# A minibinder against the strands and tail of a DUF4936 family protein

The binder covers a set of β-strands on its target, a DUF4936 family protein from Undibacterium. Aromatic and methionine side chains lie among charged ones on these strands, with a charged loop and a valine-rich C-terminal tail alongside.

Target sequence: MDCYVYFKTPEEKSAAVIAEVALLQQRLHALCPELQQAGMALQRRPELKQGLITWMEIYHQVPDNFEALLRSALQHVDFPELQYAERHAEYFVDVVVCA

Starting minibinder, 94 residues: SREEARRLARRILRSLIEKVRREDPDYNTEELERLVDSLNDEELDAVAIILAELFRNPENLEKFESGDPDMLWMFHVPMKEKVRKILEARRAAQ

Structure prediction before any mutation:
């Protein structure tokens, strides 16, 4: 199962968002070593929407408790921009093609 | 029938592509288009399951139908990754 988290921030916060997501993803891996760094990413839309950047955090192969893990990791003083943002998470299943 | 589910799955993915192209013309949809066109019937069965699980939550169907570019992008990125992984599994099995 994979998790996709999206949120919006002002363009001037871009550097802070990038730094906070990098730290968050390092902490998530440290808390749950099964979450591989290669399975984590950050993307954004190329255009602004009403002065806002739309971001997407991508997490592959998340554990069943990932929502609680993510919430716990974010309750930290190092994440002011991510805590302020309105965050939306969606979960997608993986399906193995069988013969 | 399974044939109907496959036809619906392909139609939903193409509708997603068309909605994104219309509402967010600067976003590149060409990769997902090529990936969808290359899916075989067994791979479409897998896509149909992914879409069925996604749309068990009616809020996701509302988001998909809304035409909001953020919601459409929120579906486009994951679906492209899932289709790519399904096709990569074919190559690995060769």
């Amino acid at each position: 199962m994979d998790c996709y988290v999206y949120f919006k921030t002002p363009e001037e916060k871009s550097a802070a968002v990038i730094a906070e997501v990098a730290l968050l993803q390092q902490r998530l891996h440290a808390l749950c070593p099964e979450l591989q760094q290669a399975g984590m990413a950050l993307q954004r839309r190329p255009e602004l929407k009403q002065g806002l950047i739309t971001w997407m955090e991508i997490y592959h192969q998340v554990p069943d408790n990932f929502e609680a893990l993510l919430r716990s990791a974010l309750q930290h003083v190092d994440f002011p921009e991510l805590q302020y943002a309105e965050r939306h998470a969606e979960y997608f299943v993986d399906v193995v093609v069988c013969a | 029938s399974r044939e109907e589910a496959r036809r619906l799955a392909r139609r939903i993915l193409r509708s997603l592509i068309e909605k994104v192209r219309r509402e967010d013309p600067d976003y590149n949809t060409e990769e997902l288009e090529r990936l969808v066109d290359s899916l075989n019937d067994e791979e479409l069965d897998a896509v149909a399951i992914i879409l069925a699980e996604l749309f068990r939550n009616p809020e996701n169907l509302e988001k998909f139908e809304s035409g909001d570019p953020d919601m459409l992008w929120m579906f486009h990125v994951p679906m492209k990754e899932k289709v790519r992984k399904i096709l990569e599994a074919r190559r690995a099995a060769q």

All structures and effects on binding described here are computed by a model, not measured. Each design is made from the working design, the best so far, and compared with it.

## Contacts with the strands and tail

What happens when binder helix 5 takes the replacements D70Q and M74H?

Prediction: The predicted affinity falls sharply, and the start remains the working design. Binder D70 forms salt bridges with target K8 and R45 and a hydrogen bond to T54, while binder M74 rests against target Y6, M56 and E90. The new design cannot be placed reliably. Losing the charge or putting a polar ring in a largely hydrophobic site could each be responsible.

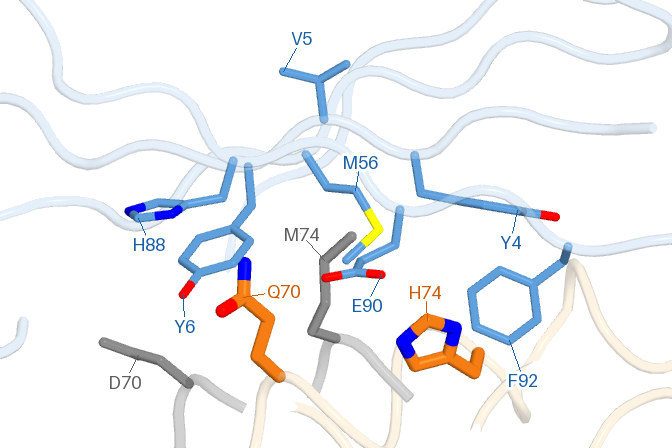
M74H and D70Q, laid onto the earlier pose near target Y6, M56 and E90, with old side chains gray, new ones orange and target residues blue. Here and below, any dashes link polar atoms that lie close in one sampled model; some don't hold up in repeat predictions, and the text doesn't count them.

How does K82Q, farther along helix 5, affect the binder?

Prediction: The predicted effect is strongly negative, so lysine stays. Binder K82 lies against target D2 and F92 and pairs its charge with D2 and D94. With glutamine, the model finds no dependable arrangement, plausibly because a neutral amide cannot make those salt bridges.

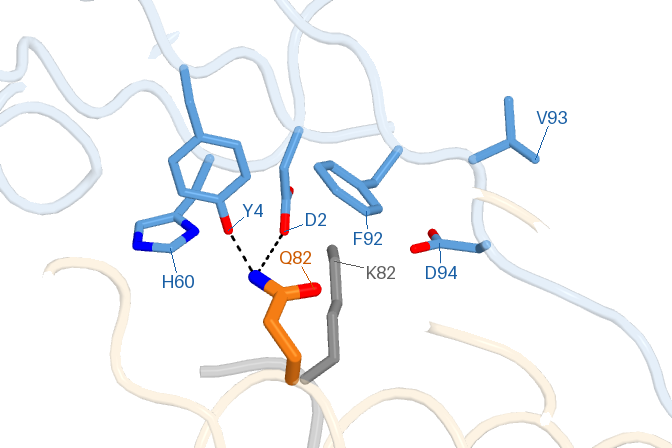
K82Q beside target D2, F92 and D94.

What follows from the charge reversal E43K in binder helix 3?

Prediction: Predicted affinity falls steeply, and the replacement is dropped. Binder E43 touches V97 in the target's tail, and with lysine the binding geometry becomes uncertain. The glutamate has no salt bridge to the target, so its contacts do not explain so large a loss.

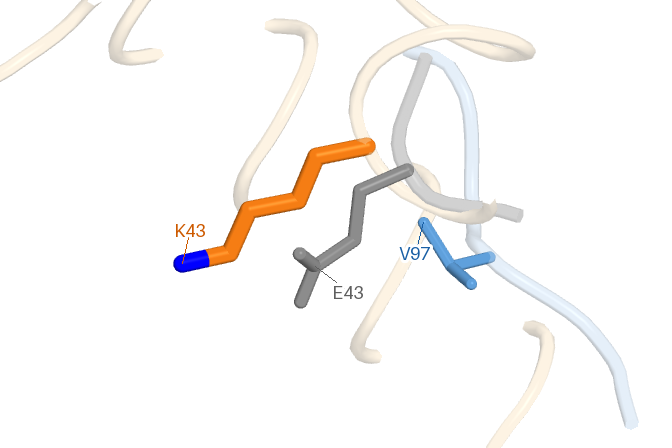
E43K, laid onto the earlier pose, beside target V97.

What does K82R do in binder helix 5?

Prediction: There is a large rise in predicted affinity, and K82R enters the working design. Arginine keeps the lysine's packing against target D2 and F92 and its salt bridges with D2 and D94, and adds a hydrogen bond to target Y4. Its broad guanidinium group probably serves the acids and the tyrosine at once. The gain comes even though binder E81 now sits near the like charge of target D2.

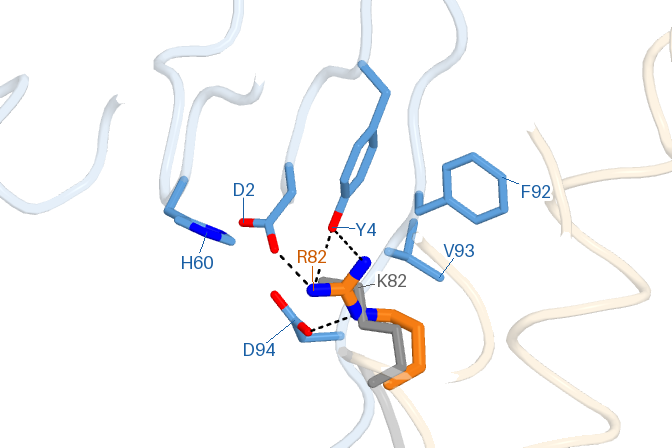
K82R among target D2, Y4, F92 and D94.

## Around the strand surface

How does the design fare with N60H in binder helix 4?

Prediction: The predicted effect is large and negative, and N60 is retained. The asparagine hydrogen-bonds to target E90, which histidine only grazes. Elsewhere, binder E81 loses its hydrogen bond to target Y4 and settles against target H60. The ring may be unable to place a donor where the amide does.

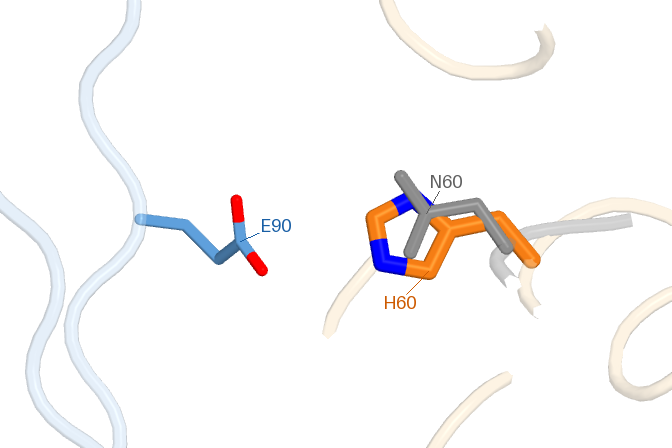
N60H near target E90, with the old binder laid onto the new pose.

What is the effect of M71F in binder helix 5?

Prediction: Predicted affinity falls, so the working design is unchanged. Binder M71 packs against target Y6, but phenylalanine makes only glancing contact, perhaps because a rigid ring adapts less readily. Binder D68 also loses a salt bridge with target K49. A new backbone hydrogen bond between binder E23 and target K49, and packing of binder D70 against target Y6, apparently do not compensate.

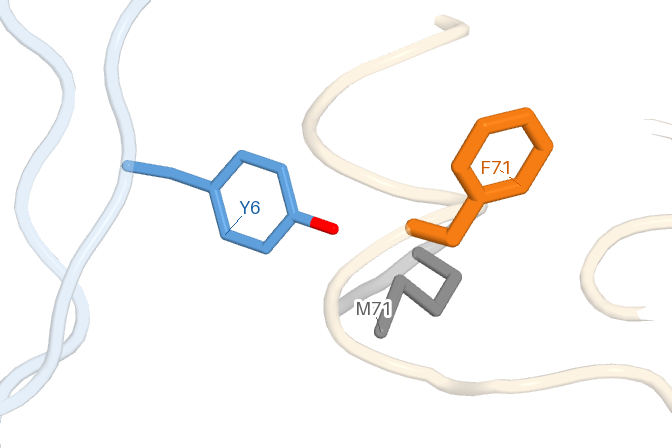
M71F next to target Y6.

What if E81D shortens an acidic side chain in binder helix 5?

Prediction: The predicted effect is about neutral, and E81 stays. The glutamate touches and hydrogen-bonds to target Y4 while lying near the negative target D2. Aspartate keeps the hydrogen bond but gives up the packing and the like-charge approach, and binder N60 loses its bond to target E90. Less repulsion may offset the lost contacts.

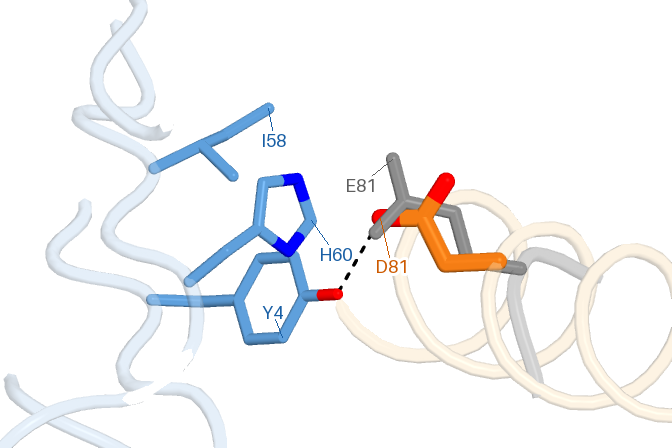
E81D near target Y4, I58 and H60.

How do A46L in binder helix 3 and E81K in helix 5 act together?

Prediction: Predicted affinity falls a long way, and neither is kept. Binder A46 sits against target V95, and binder E81 against target Y4. The altered binder has no trustworthy placement. Leucine might crowd the tail, or lysine might disrupt the tyrosine contact despite a charge that suits target D2, but the effects cannot be separated.

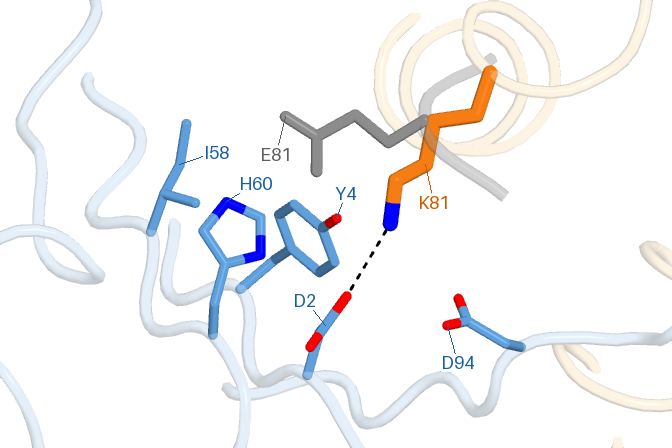
E81K near target D2, Y4, H60 and D94.

## The charged loop and the tip of the tail

What comes of pairing E53R in binder helix 3 with D70E in helix 5?

Prediction: The pair has a strongly negative predicted effect and is set aside. In the working design, binder E53 touches target V93, while binder D70 hydrogen-bonds to target T54 and forms salt bridges with K8, R45 and K49. No reliable complex emerges after the replacements. A longer acid may fit that network poorly, though the charge reversal at binder position 53 could equally be the cause.

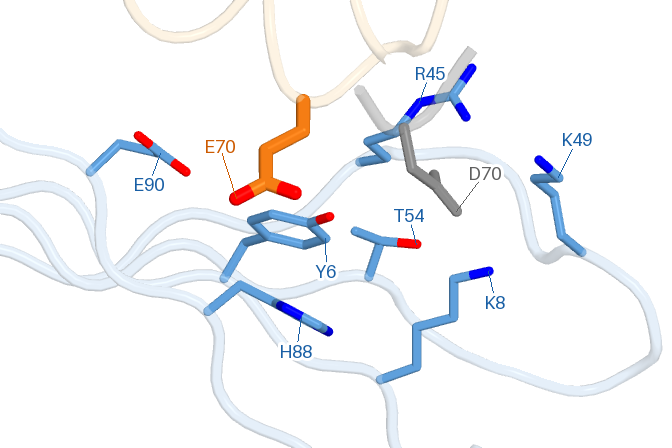
D70E, laid onto the earlier pose, among target K8, R45, K49 and T54.

What happens with D24S, in the loop after binder helix 1?

Prediction: Predicted affinity falls heavily, leaving D24 in place. This aspartate forms a salt bridge with target R45 but also lies near the negative target E47. With serine, the model cannot settle on a position for the binder, which suggests that the attraction matters more than the repulsion.

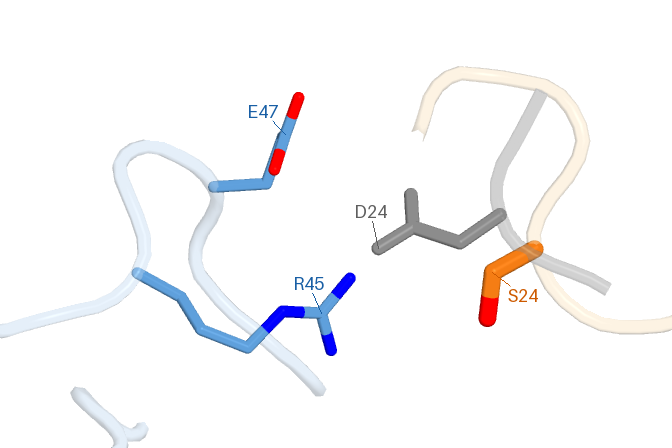
D24S, laid onto the earlier pose, near target R45 and E47.

What results from combining M71F with A93R, at the far end of binder helix 5?

Prediction: Predicted affinity rises, and both replacements join the working design. Binder A93 has no persistent target contact, whereas arginine reaches target A99. Binder F71 again only brushes target Y6, with the same shifts at binder E23, D68 and D70 as before, and binder Y27 now meets target P46. Since M71F alone is unfavorable in the same background, the gain points to A93R, probably through added contact with the tail.

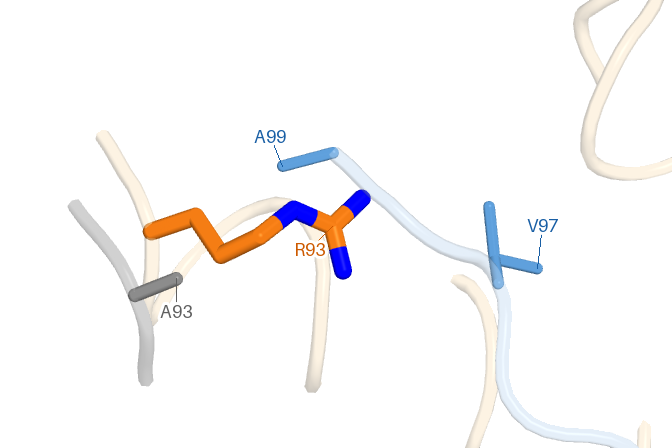
A93R beside target V97 and A99.

## The acidic patch and other polar contacts

How does the binder respond to R82P in helix 5?

Prediction: The predicted effect is severely negative, and arginine stays. Binder R82 has salt bridges to target D2 and D94, packing against D2 and F92, and hydrogen bonds to Y4 and the backbone of F92 and V93. The proline design yields no credible complex. Proline offers neither charge nor donors, and it may also distort the helix.

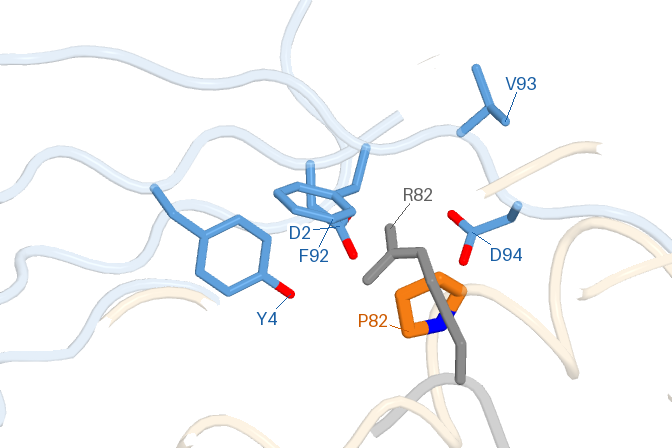
R82P, laid onto the earlier pose, near target D2, Y4, F92 and D94.

And what of R82Q at the same binder position?

Prediction: Here too predicted affinity falls sharply, and R82 is retained. The arginine's network with target D2, Y4 and D94 gives way to an uncertain binding mode. Glutamine suits helices and can donate hydrogen bonds, so its poor showing against both lysine and arginine suggests a need for a long, positive side chain.

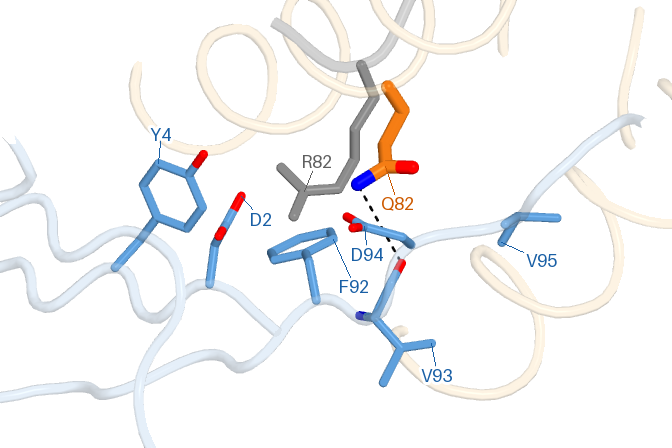
R82Q near target D2, Y4, F92 and D94.

What do E23Q in binder helix 1 and N60K in helix 4 do jointly?

Prediction: A large fall in predicted affinity leaves the working design as it is. Binder position 23 keeps its backbone hydrogen bond with target K49, and position 60 trades a hydrogen bond with target E90 for a salt bridge. Binder D24 gains a salt bridge to target K49, and binder P69 a backbone hydrogen bond with target R45. However, binder I50 leaves target V93, and binder K63 and D70 lose hydrogen bonds to target Y6 and T54, respectively. These losses may outweigh the new pairings, though neither replacement can be singled out.

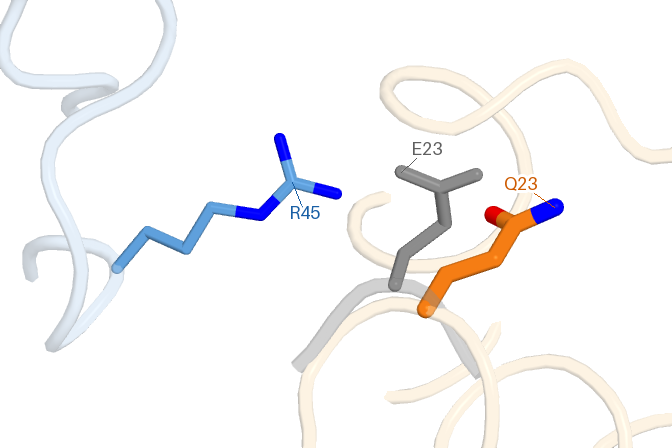
E23Q with target R45.

## Helix 5 over the aromatic residues

What is the outcome of P78A within binder helix 5?

Prediction: The predicted effect is positive, and P78A is carried forward. Alanine sits against target Y4 and F92 just as proline does. Binder E23 exchanges its backbone hydrogen bond with target K49 for a salt bridge, while binder R82 loses its bonds to the backbone of target F92 and V93. These mixed changes give no clear explanation. Alanine may allow a more regular helix by restoring the backbone NH that proline lacks.

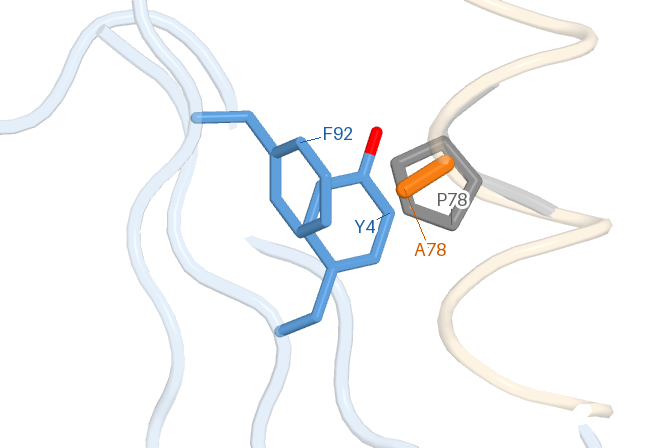
P78A against target Y4 and F92.

What if F75W enlarges an aromatic side chain in binder helix 5?

Prediction: Predicted affinity falls, so phenylalanine remains. Binder F75 leans on target F92, whereas tryptophan makes no lasting target contact, and the salt bridge from binder E23 to target K49 disappears. The larger ring probably cannot occupy the same space.

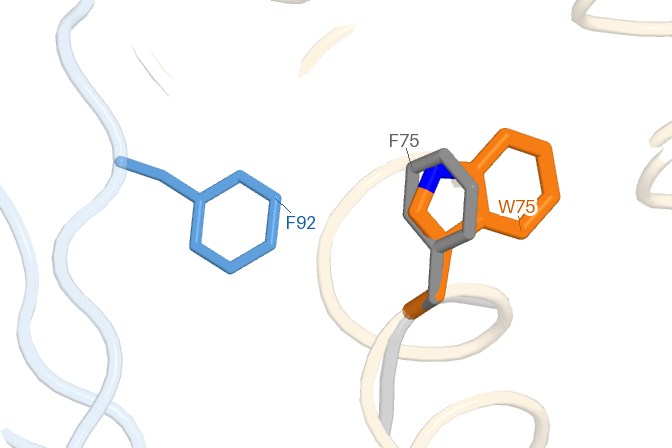
F75W near target F92.

How does the neighboring binder replacement H76L turn out?

Prediction: Predicted affinity is essentially unchanged, and the working design keeps H76. Neither histidine nor leucine at this helix 5 position touches the target consistently, which probably explains the indifference.

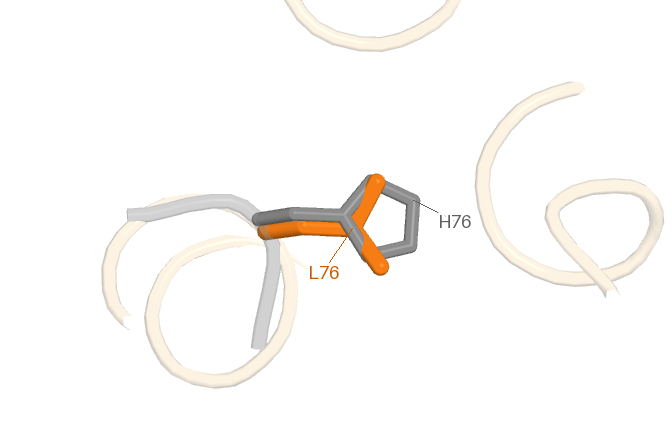
H76L, with no target residue close enough to be drawn.

## The whole interface

The best design overall carries M71F, P78A, K82R and A93R, and its predicted affinity is far above that of the start. Its interface is modelled with confidence.

Final sequence: SREEARRLARRILRSLIEKVRREDPDYNTEELERLVDSLNDEELDAVAIILAELFRNPENLEKFESGDPDFLWMFHVAMKERVRKILEARRARQ

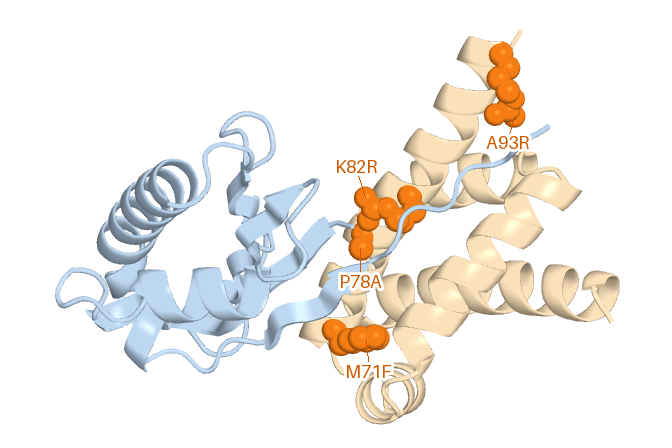
The whole final complex, with the target pale blue, the binder pale orange and the side chains that differ from the start as orange spheres.

The predictions favor a binder that lays helix 5 across the target's strands and matches the charges around them. The clearest preference is for a long, positive side chain at binder position 82, with arginine ahead of lysine, facing target D2, D94 and Y4. Beside target F92, the binder does better with alanine than proline at 78, and with phenylalanine than tryptophan at 75. Binder W73, M74, V77 and M79 supply further packing around target M56 and F92, although none is varied alone.

At the target's charged loop, the predictions favor keeping binder D24 opposite target R45, and probably binder D70 too, though it is changed only in paired replacements. Binder N60 suits target E90. Along the target's tail, binder helix 3 covers the valines, with glutamate preferred to lysine at 43, and binder R93 reaches target A99 and the backbone of V97. Binder F71 is carried along with no evidence of a benefit of its own.

The predictions argue against removing the binder's charge at 24 or 82, reversing it at 43, or introducing histidine at 60 or tryptophan at 75. They also favor preserving the existing packing and hydrogen bonds over adding salt bridges at their expense.